A tyrosine projects from a helix of the target, a DUF305 domain-containing protein from Micrococcaceae, amid a mix of nonpolar and acidic side chains. The binder facing this site is a nanobody of 123 residues. Every complex described here is a computed model, and every outcome is a prediction rather than a measurement.

Target sequence: MNEHGEHAMDIMKKHDPQSYAQIEDPESYFSALGEDIQQQIWDLSDQLIPTRGEEPPLEYVGLVNMAKFRARGQVYQETIYASIPPEPEEMEEMQPPPSEEQ

Starting nanobody: DVQLVESGGGLVQPGGSLRLSCAASGFTLSLYRMSWFRQAPGKEREFIGAILPFGDYTYYADSEKGRFTISRDNSKNTLYLQMNSLRPEDTAVYYCAASRAIIATKPENYSYWGQGTLVTVSS

Folding the sequences together gives this model.
Amino acid sequence: MNEHGEHAMDIMKKHDPQSYAQIEDPESYFSALGEDIQQQIWDLSDQLIPTRGEEPPLEYVGLVNMAKFRARGQVYQETIYASIPPEPEEMEEMQPPPSEEQ
Amino acid sequence: DVQLVESGGGLVQPGGSLRLSCAASGFTLSLYRMSWFRQAPGKEREFIGAILPFGDYTYYADSEKGRFTISRDNSKNTLYLQMNSLRPEDTAVYYCAASRAIIATKPENYSYWGQGTLVTVSS
Repeated sequence: MNEHGEHAMDIMKKHDPQSYAQIEDPESYFSALGEDIQQQIWDLSDQLIPTRGEEPPLEYVGLVNMAKFRARGQVYQETIYASIPPEPEEMEEMQPPPSEEQ
Repeated sequence: DVQLVESGGGLVQPGGSLRLSCAASGFTLSLYRMSWFRQAPGKEREFIGAILPFGDYTYYADSEKGRFTISRDNSKNTLYLQMNSLRPEDTAVYYCAASRAIIATKPENYSYWGQGTLVTVSS
């Protein structure tokens, strides 16, 4: 099982245990899902990688690495996190700090 | 081209049963989270249940457990919704939808939608 399958399994156990309980062979299921997620990341990376222009080789490598990083984040958001609400601690951080009493 | 086409809707009496179909083309249905939604007049789309990719594992909204069954026939690339013990409040347009997300209960989590099929439960 690759890292994507392990992560998806942990997230489903935590946020949708009823669906997780329906899976008779989690090892096999999340191995297949992890491979599919990896393929989605490769496919999206290919779409996001800019056409090589006049950039220096090292600068182009940087653009390629950024495209791969963004693809992974987007695929995770679309396949793993899409229906999961923010953690309660994350919701508190999204609120402004309280004003100090005077 | 990706298409989802629902069929099998119609008029049925309270207590009756109906089976809806959703034929998929342009993608392999078993690789996607497939779900049924419904929308009654004046209401938001409501999640009914889903079938996971890579297997026939189903998940249902608590309100629908026991009455509705989702299944898939991979040889026909078709999704089904079997509805039993129908009630007038089940009257709605029923939609099938597809997503790459493993946990997806909101309409915005779905990229592909059918046109819908009307189910009317009335005496």

Numbering is sequential along each chain and follows no antibody scheme. At the start, the nanobody's CDR2 loop lies around that tyrosine, target Tyr29, while its CDR3 loop reaches target Met12, Thr79 and Ser83. Each variant is made by mutating the incumbent, the best nanobody so far, and is compared with it.

## Variant 1: Leu52Tyr, Phe54Leu, Ile102Ser

Problem: Binder Leu52 and Phe54 both touch target Tyr29, while binder Ile102 rests against target Ala8, Met12 and Leu33. What happens with Leu52Tyr, Phe54Leu and Ile102Ser together?

Solution: The variant ranks worse and has no reliable placement on the target. Lost nonpolar contact is a plausible cause, but no single mutation can be blamed.

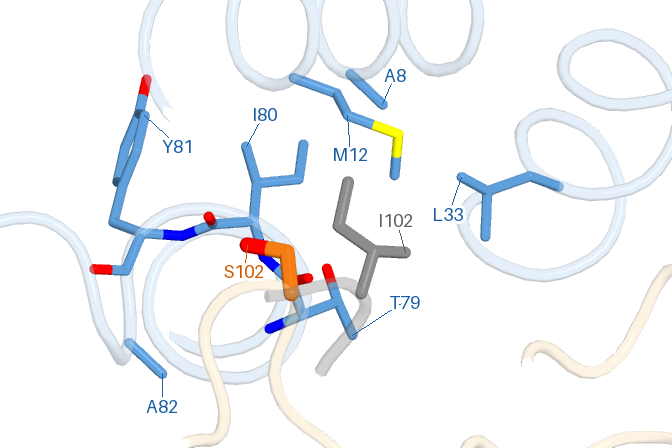
Ile102Ser is overlaid on the earlier pose near target Ala8, Met12 and Leu33, with the old side chain gray, the new one orange and target residues blue. Dashes in these pictures mark polar contacts in a single prediction; the text follows the consensus of the predictions, so the two can differ.

## Variant 2: Ile103Val

Problem: Binder Ile103 contacts target Met12, Asp16, Ser83 and Ile84, and its backbone hydrogen-bonds to Ser83. Does removing one carbon with Ile103Val matter?

Solution: The ranking is about the same, so the incumbent stays. Valine gives up packing against Ser83 but keeps the other contacts and the backbone bond, suggesting that the extra carbon contributes little.

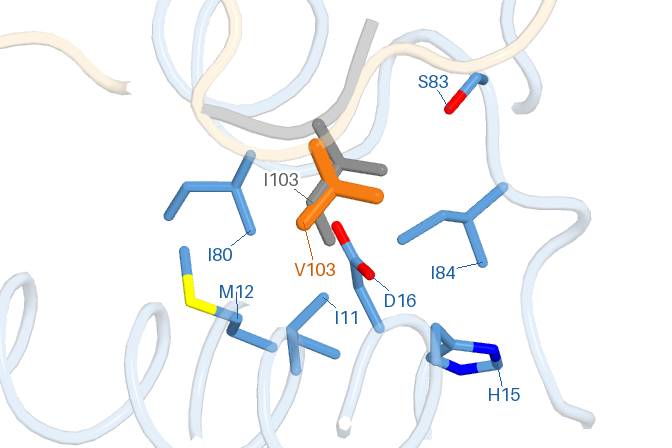
Ile103Val is shown with target Met12, Asp16, Ser83 and Ile84.

## Variant 3: Pro53Trp

Problem: Binder Pro53 only grazes target Tyr29. How does the much larger side chain of Pro53Trp fare?

Solution: This variant is predicted to bind more weakly, and its pose is uncertain. Tryptophan may not fit, or the loop may depend on proline's rigidity.

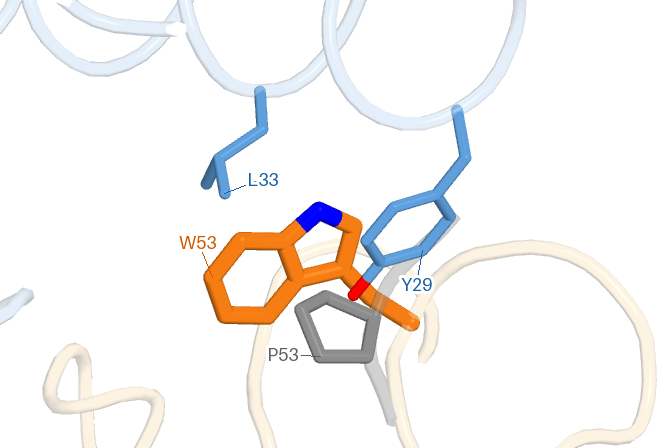
Pro53Trp is overlaid on the earlier pose beside target Tyr29 and Leu33.

## Variant 4: Thr58Arg, Ile102Phe, Ile103Asn

Problem: Binder Thr58 brushes target Gln22, and binder Ile102 and Ile103 both lean on target Met12. What follows from combining Thr58Arg, Ile102Phe and Ile103Asn?

Solution: The combination is inferior by the score, and no dependable pose emerges. A bulky ring and a polar amide could each disturb the packing around Met12, but their effects cannot be separated from each other or from the arginine's.

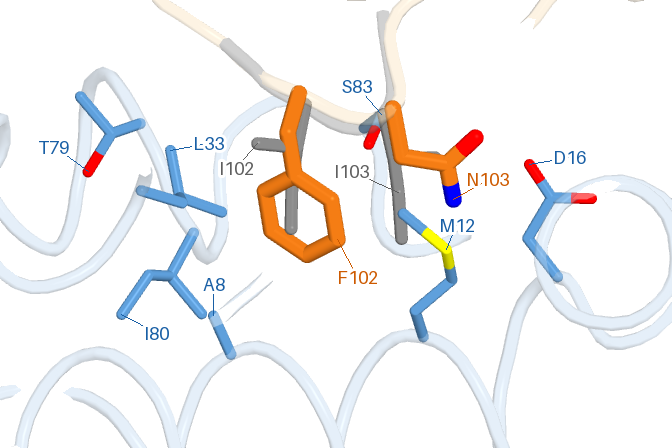
Ile102Phe and Ile103Asn appear with target Met12, Leu33 and Ser83.

## Variant 5: Tyr57Ser

Problem: Binder Tyr57 lies against target Gln22, Ile23, Glu24 and Tyr29. What does Tyr57Ser do by replacing its ring with a short polar side chain?

Solution: The modelled interface improves, and this variant becomes the incumbent. Ser57 trades the ring's packing for a hydrogen bond to the backbone of target Glu24. Loops often leave backbone groups free to bond, and a small hydroxyl side chain probably suits this one better.

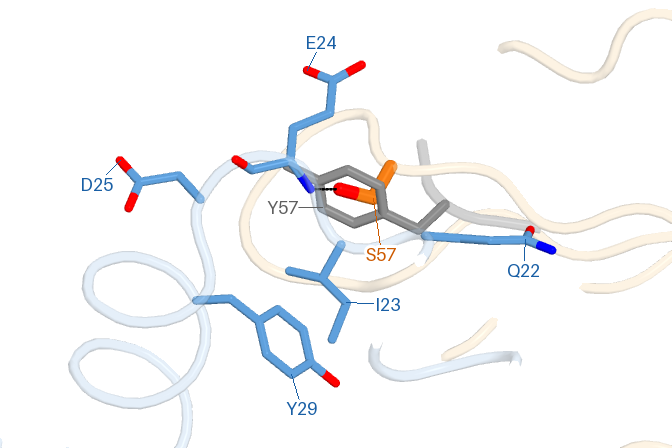
Tyr57Ser is shown beside target Gln22, Ile23, Glu24 and Tyr29.

## Variant 6: Arg33Tyr

Problem: Binder Arg33, in CDR1, makes no persistent contact with the target. Does Arg33Tyr make a difference?

Solution: It ranks far worse. The tyrosine makes no lasting contact either, but binder Ser57 loses its bond to target Glu24 while binder Arg100 gains one to target Gln40. The effect seems indirect, perhaps because arginine helps arrange the binding loops.

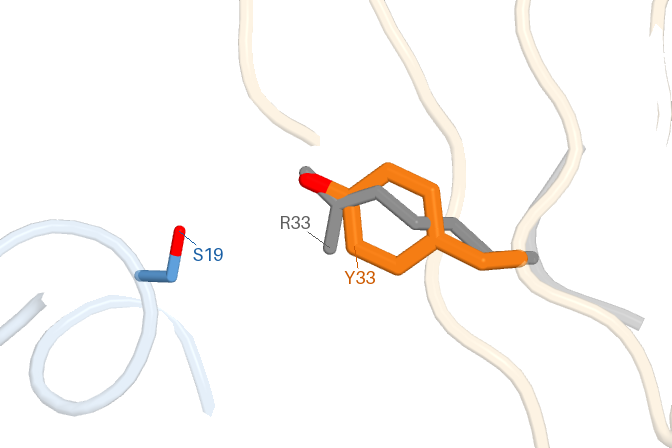
Arg33Tyr is drawn with target Ser19.

## Variant 7: Ile103Met

Problem: In the incumbent, binder Ile103 touches target His15, Asp16, Ser83 and Ile84. How does the longer, unbranched side chain of Ile103Met compare?

Solution: Predicted binding is essentially unchanged, and isoleucine stays. Methionine picks up target Met12 and stops packing against Ser83, while the backbone bond to Ser83 persists. As with valine, the position appears tolerant of different nonpolar shapes.

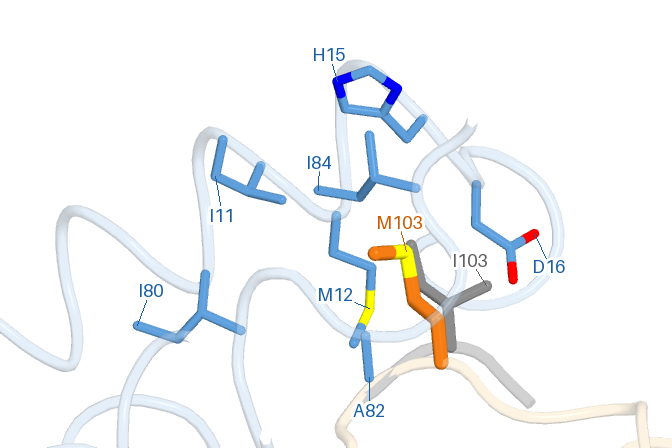
Ile103Met appears among target Met12, His15, Asp16 and Ile84.

## Variant 8: Ile102Leu

Problem: Binder Ile102 nestles among target Ala8, Met12, Leu33 and Ile80, with a backbone-to-backbone hydrogen bond to target Thr79. What comes of moving its branch point with Ile102Leu?

Solution: The modelled interface deteriorates. Leucine keeps the backbone bond and reaches target Ile11, but loses Leu33. Binder Ile103 also stops packing against target Ser83, and binder Asn109 loses its hydrogen bond to that serine. Since the two side chains are isomers, shape probably matters here.

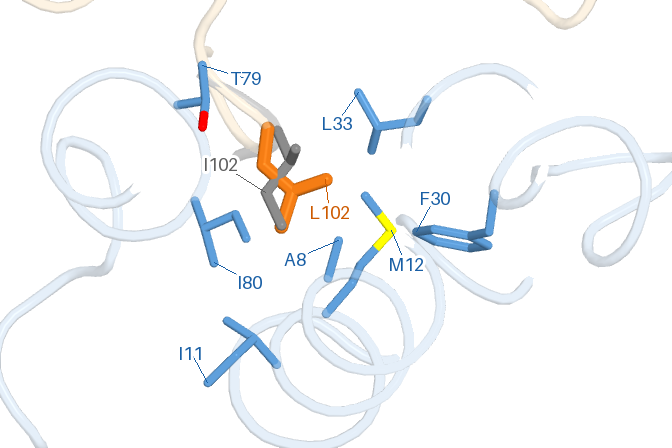
Ile102Leu is shown with target Ala8, Ile11, Met12, Leu33 and Ile80.

## Variant 9: Phe54Tyr

Problem: Binder Phe54 lies along a target helix, touching Tyr29, Ala32, Leu33 and Asp36. What is the effect of adding a hydroxyl with Phe54Tyr?

Solution: Weaker binding is predicted. The tyrosine hydrogen-bonds to target Asp36 but loses Ala32, and the bond from binder Ser57 to target Glu24 disappears. Accommodating the hydroxyl may shift CDR2, costing more than the new bond returns.

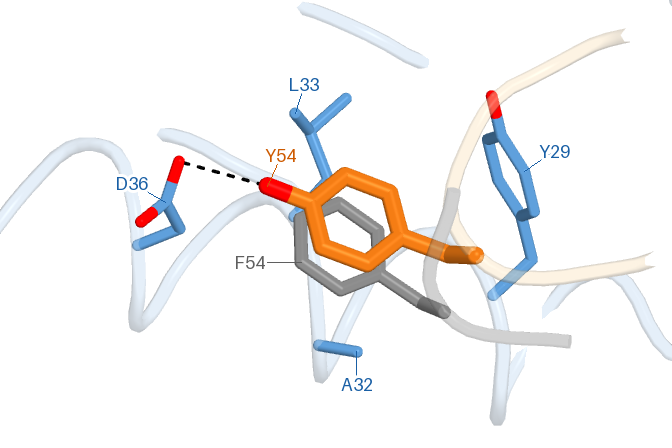
Phe54Tyr is drawn against target Tyr29, Ala32, Leu33 and Asp36.

## Variant 10: Leu52Lys

Problem: Binder Leu52 sits against target Ile23 and Tyr29. How does Leu52Lys, which introduces a positive charge, rank?

Solution: It ranks far worse, and the nanobody cannot be placed with confidence. A likely reason is the cost of drawing a charged group out of water into largely nonpolar surroundings.

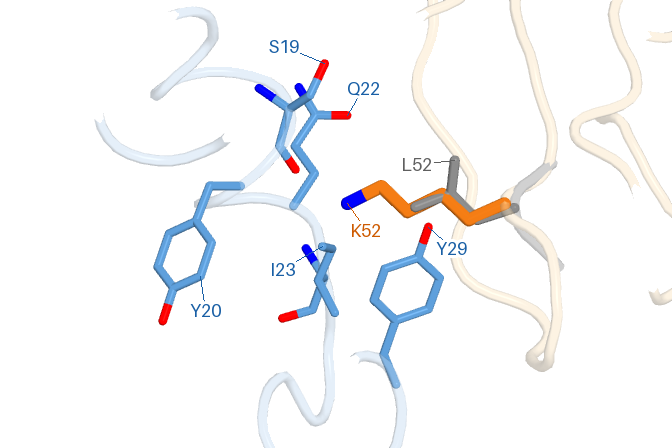
Leu52Lys is overlaid on the earlier pose near target Ser19, Ile23 and Tyr29.

## Variant 11: Arg33Lys, Tyr59Phe, Asn109Asp

Problem: On the binder, Arg33 has no stable target partner, Tyr59 touches target Gln18 and Gln22, and Asn109 hydrogen-bonds to target Ser83. What do Arg33Lys, Tyr59Phe and Asn109Asp do together?

Solution: The variant is greatly inferior by the score, with no trustworthy pose to explain why. The earlier Arg33Tyr result casts suspicion on losing the arginine, though this combination cannot establish that.

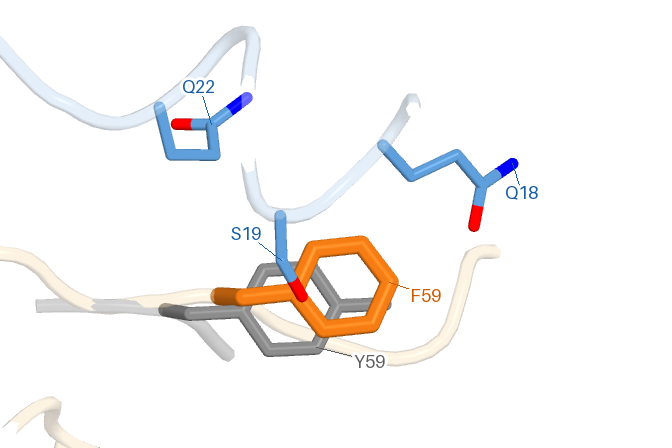
Tyr59Phe is shown with target Gln18, Ser19 and Gln22.

## Variant 12: Leu31Thr, Ile103Met, Asn109Glu

Problem: Binder Leu31, in CDR1, has no regular target contact, while binder Ile103 and Asn109 both engage target Ser83. How does the combination of Leu31Thr, Ile103Met and Asn109Glu fare?

Solution: It is predicted to bind more tightly, and all three mutations enter the incumbent. Thr31 makes no steady contact, Met103 touches target Met12, His15 and Asp16 and keeps its backbone bond, and Glu109 both hydrogen-bonds to and rests against target Ser83. Ile103Met alone was neutral, so the gain may come from glutamate's longer reach, from the threonine, or from the combination.

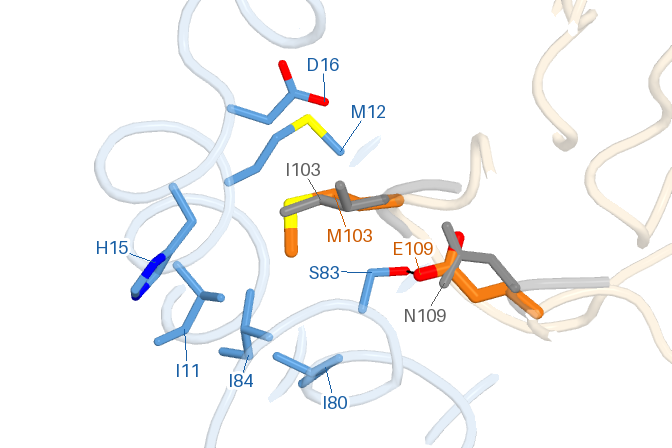
Ile103Met and Asn109Glu appear with target Met12, His15, Asp16 and Ser83.

## Variant 13: Tyr59Phe

Problem: Binder Tyr59 still contacts target Gln18 and Gln22. What happens when Tyr59Phe removes its hydroxyl with no other mutation?

Solution: The variant ranks better and takes over as incumbent. Phe59 touches target Ser19 and Gln22, so the ring may settle more comfortably against this helix without the hydroxyl. The same mutation was part of variant 11, which shows how little a group's outcome can say about one member.

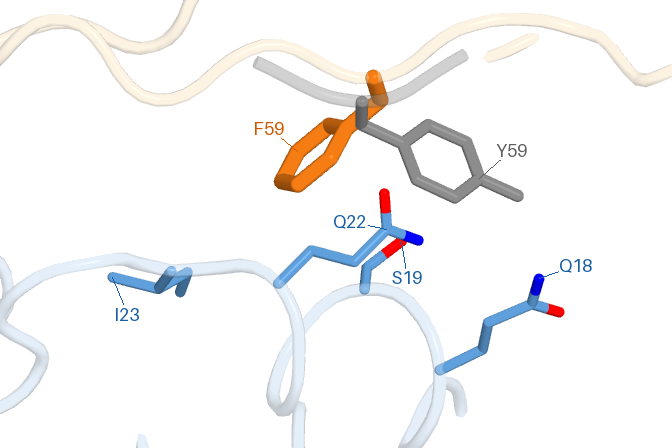
Tyr59Phe is drawn beside target Gln18, Ser19, Gln22 and Ile23.

## Variant 14: Phe54Ile

Problem: The ring of binder Phe54 covers target Tyr29, Ala32, Leu33 and Asp36. What does Phe54Ile, with its branched nonpolar side chain, change?

Solution: The modelled interface deteriorates sharply. Isoleucine retains only Ala32 and Asp36. Binder Ser57 loses its bond to target Glu24, and binder Arg100 its salt bridge to target Asp36. New backbone bonds, from binder Pro53 to target Tyr29 and from binder Ala101 to target Glu78, do not compensate. The helix seems to favor a broad, flat ring.

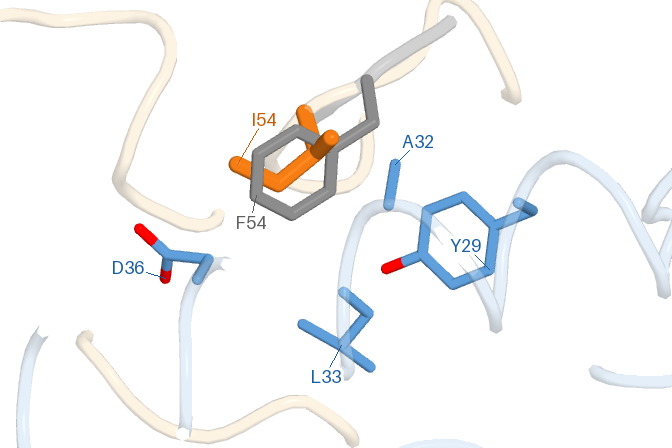
Phe54Ile is shown against target Tyr29, Ala32, Leu33 and Asp36.

## Variant 15: Phe59Ser

Problem: Binder Phe59 rests on target Ser19 and Gln22. How does a small polar residue fare here, in Phe59Ser?

Solution: It ranks worse, so phenylalanine stays. Serine only skims those residues and is probably too short to replace the ring's packing. Unlike binder Ser57, it gains no hydrogen bond in exchange.

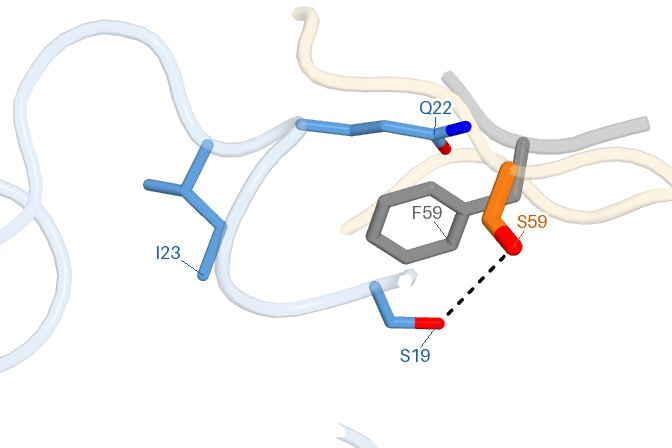
Phe59Ser appears with target Ser19, Gln22 and Ile23.

## Variant 16: Leu52Phe

Problem: Binder Leu52 contacts target Ile23 and Tyr29. What results from enlarging it with Leu52Phe?

Solution: The variant is superior by the score and becomes the incumbent. Phe52 keeps both contacts and extends to target Ser19. Elsewhere, binder Phe59 reaches target Gln18, and the backbone of binder Ala104 bonds to target Ser83. The larger nonpolar side chain likely fills the space more completely. Variant 1 also put a ring here, but with a hydroxyl and two other mutations.

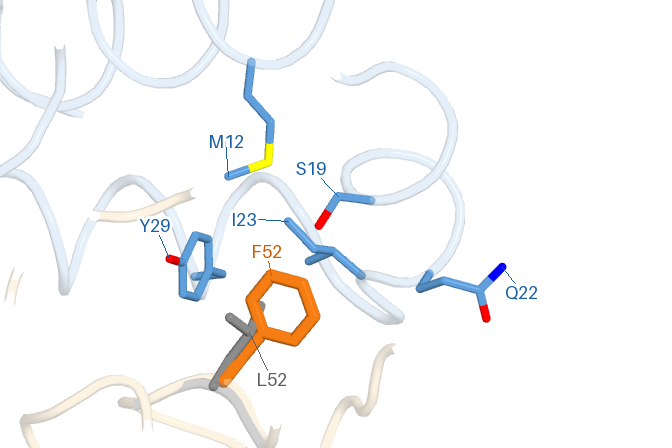
Leu52Phe is shown among target Ser19, Ile23 and Tyr29.

## Variant 17: Phe54Ile beside Phe52

Problem: With Phe52 now nearby in the binder, Phe54 still touches target Tyr29, Ala32, Leu33 and Asp36. How does Phe54Ile fare in this setting?

Solution: It is predicted to bind far more weakly, and the incumbent stands. Isoleucine touches only Asp36, and the bonds from binder Ser57 to target Glu24 and from binder Ala104 to target Ser83 are lost. A ring at position 52 apparently cannot substitute for one at 54.

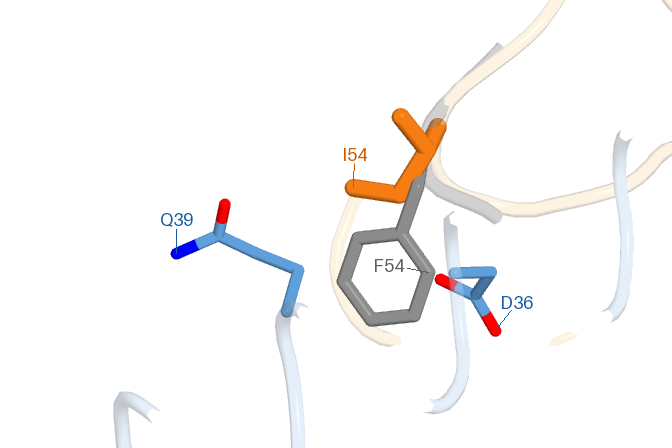
Phe54Ile is shown near target Asp36 and Gln39, with the old binder overlaid on the new pose.

## What the target wants

The best design overall is variant 16, which carries Leu31Thr, Leu52Phe, Tyr57Ser, Tyr59Phe, Ile103Met and Asn109Glu. It ranks far better than the start, and its interface is predicted with confidence.

Final nanobody: DVQLVESGGGLVQPGGSLRLSCAASGFTLSTYRMSWFRQAPGKEREFIGAIFPFGDSTFYADSEKGRFTISRDNSKNTLYLQMNSLRPEDTAVYYCAASRAIMATKPEEYSYWGQGTLVTVSS

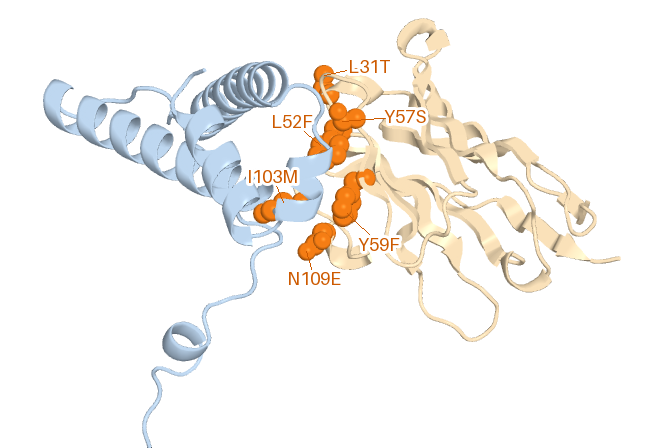
The final complex is shown with the target pale blue, the binder pale orange and the side chains that differ from the start as orange spheres.

In CDR2, the predictions favor phenylalanine at binder positions 52 and 54, both against target Tyr29, and at 59, against target Gln18 and Ser19. Proline is retained at 53. Position 57 does better with a small serine that can bond to the backbone of target Glu24.

In CDR3, they favor isoleucine at 102, fitted among target Ala8, Met12, Leu33 and Ile80, with its backbone bonded to target Thr79. Position 103 accepts isoleucine, valine or methionine. Target Ser83 takes hydrogen bonds from the binder backbone at 103 and 104 and from Glu109, although that glutamate's benefit is never tested alone.

The predictions disfavor lysine at binder position 52, tryptophan at 53, isoleucine or an added hydroxyl at 54, serine at 59 and leucine at 102. They also argue for keeping binder Arg33, even though it has no steady contact with the target.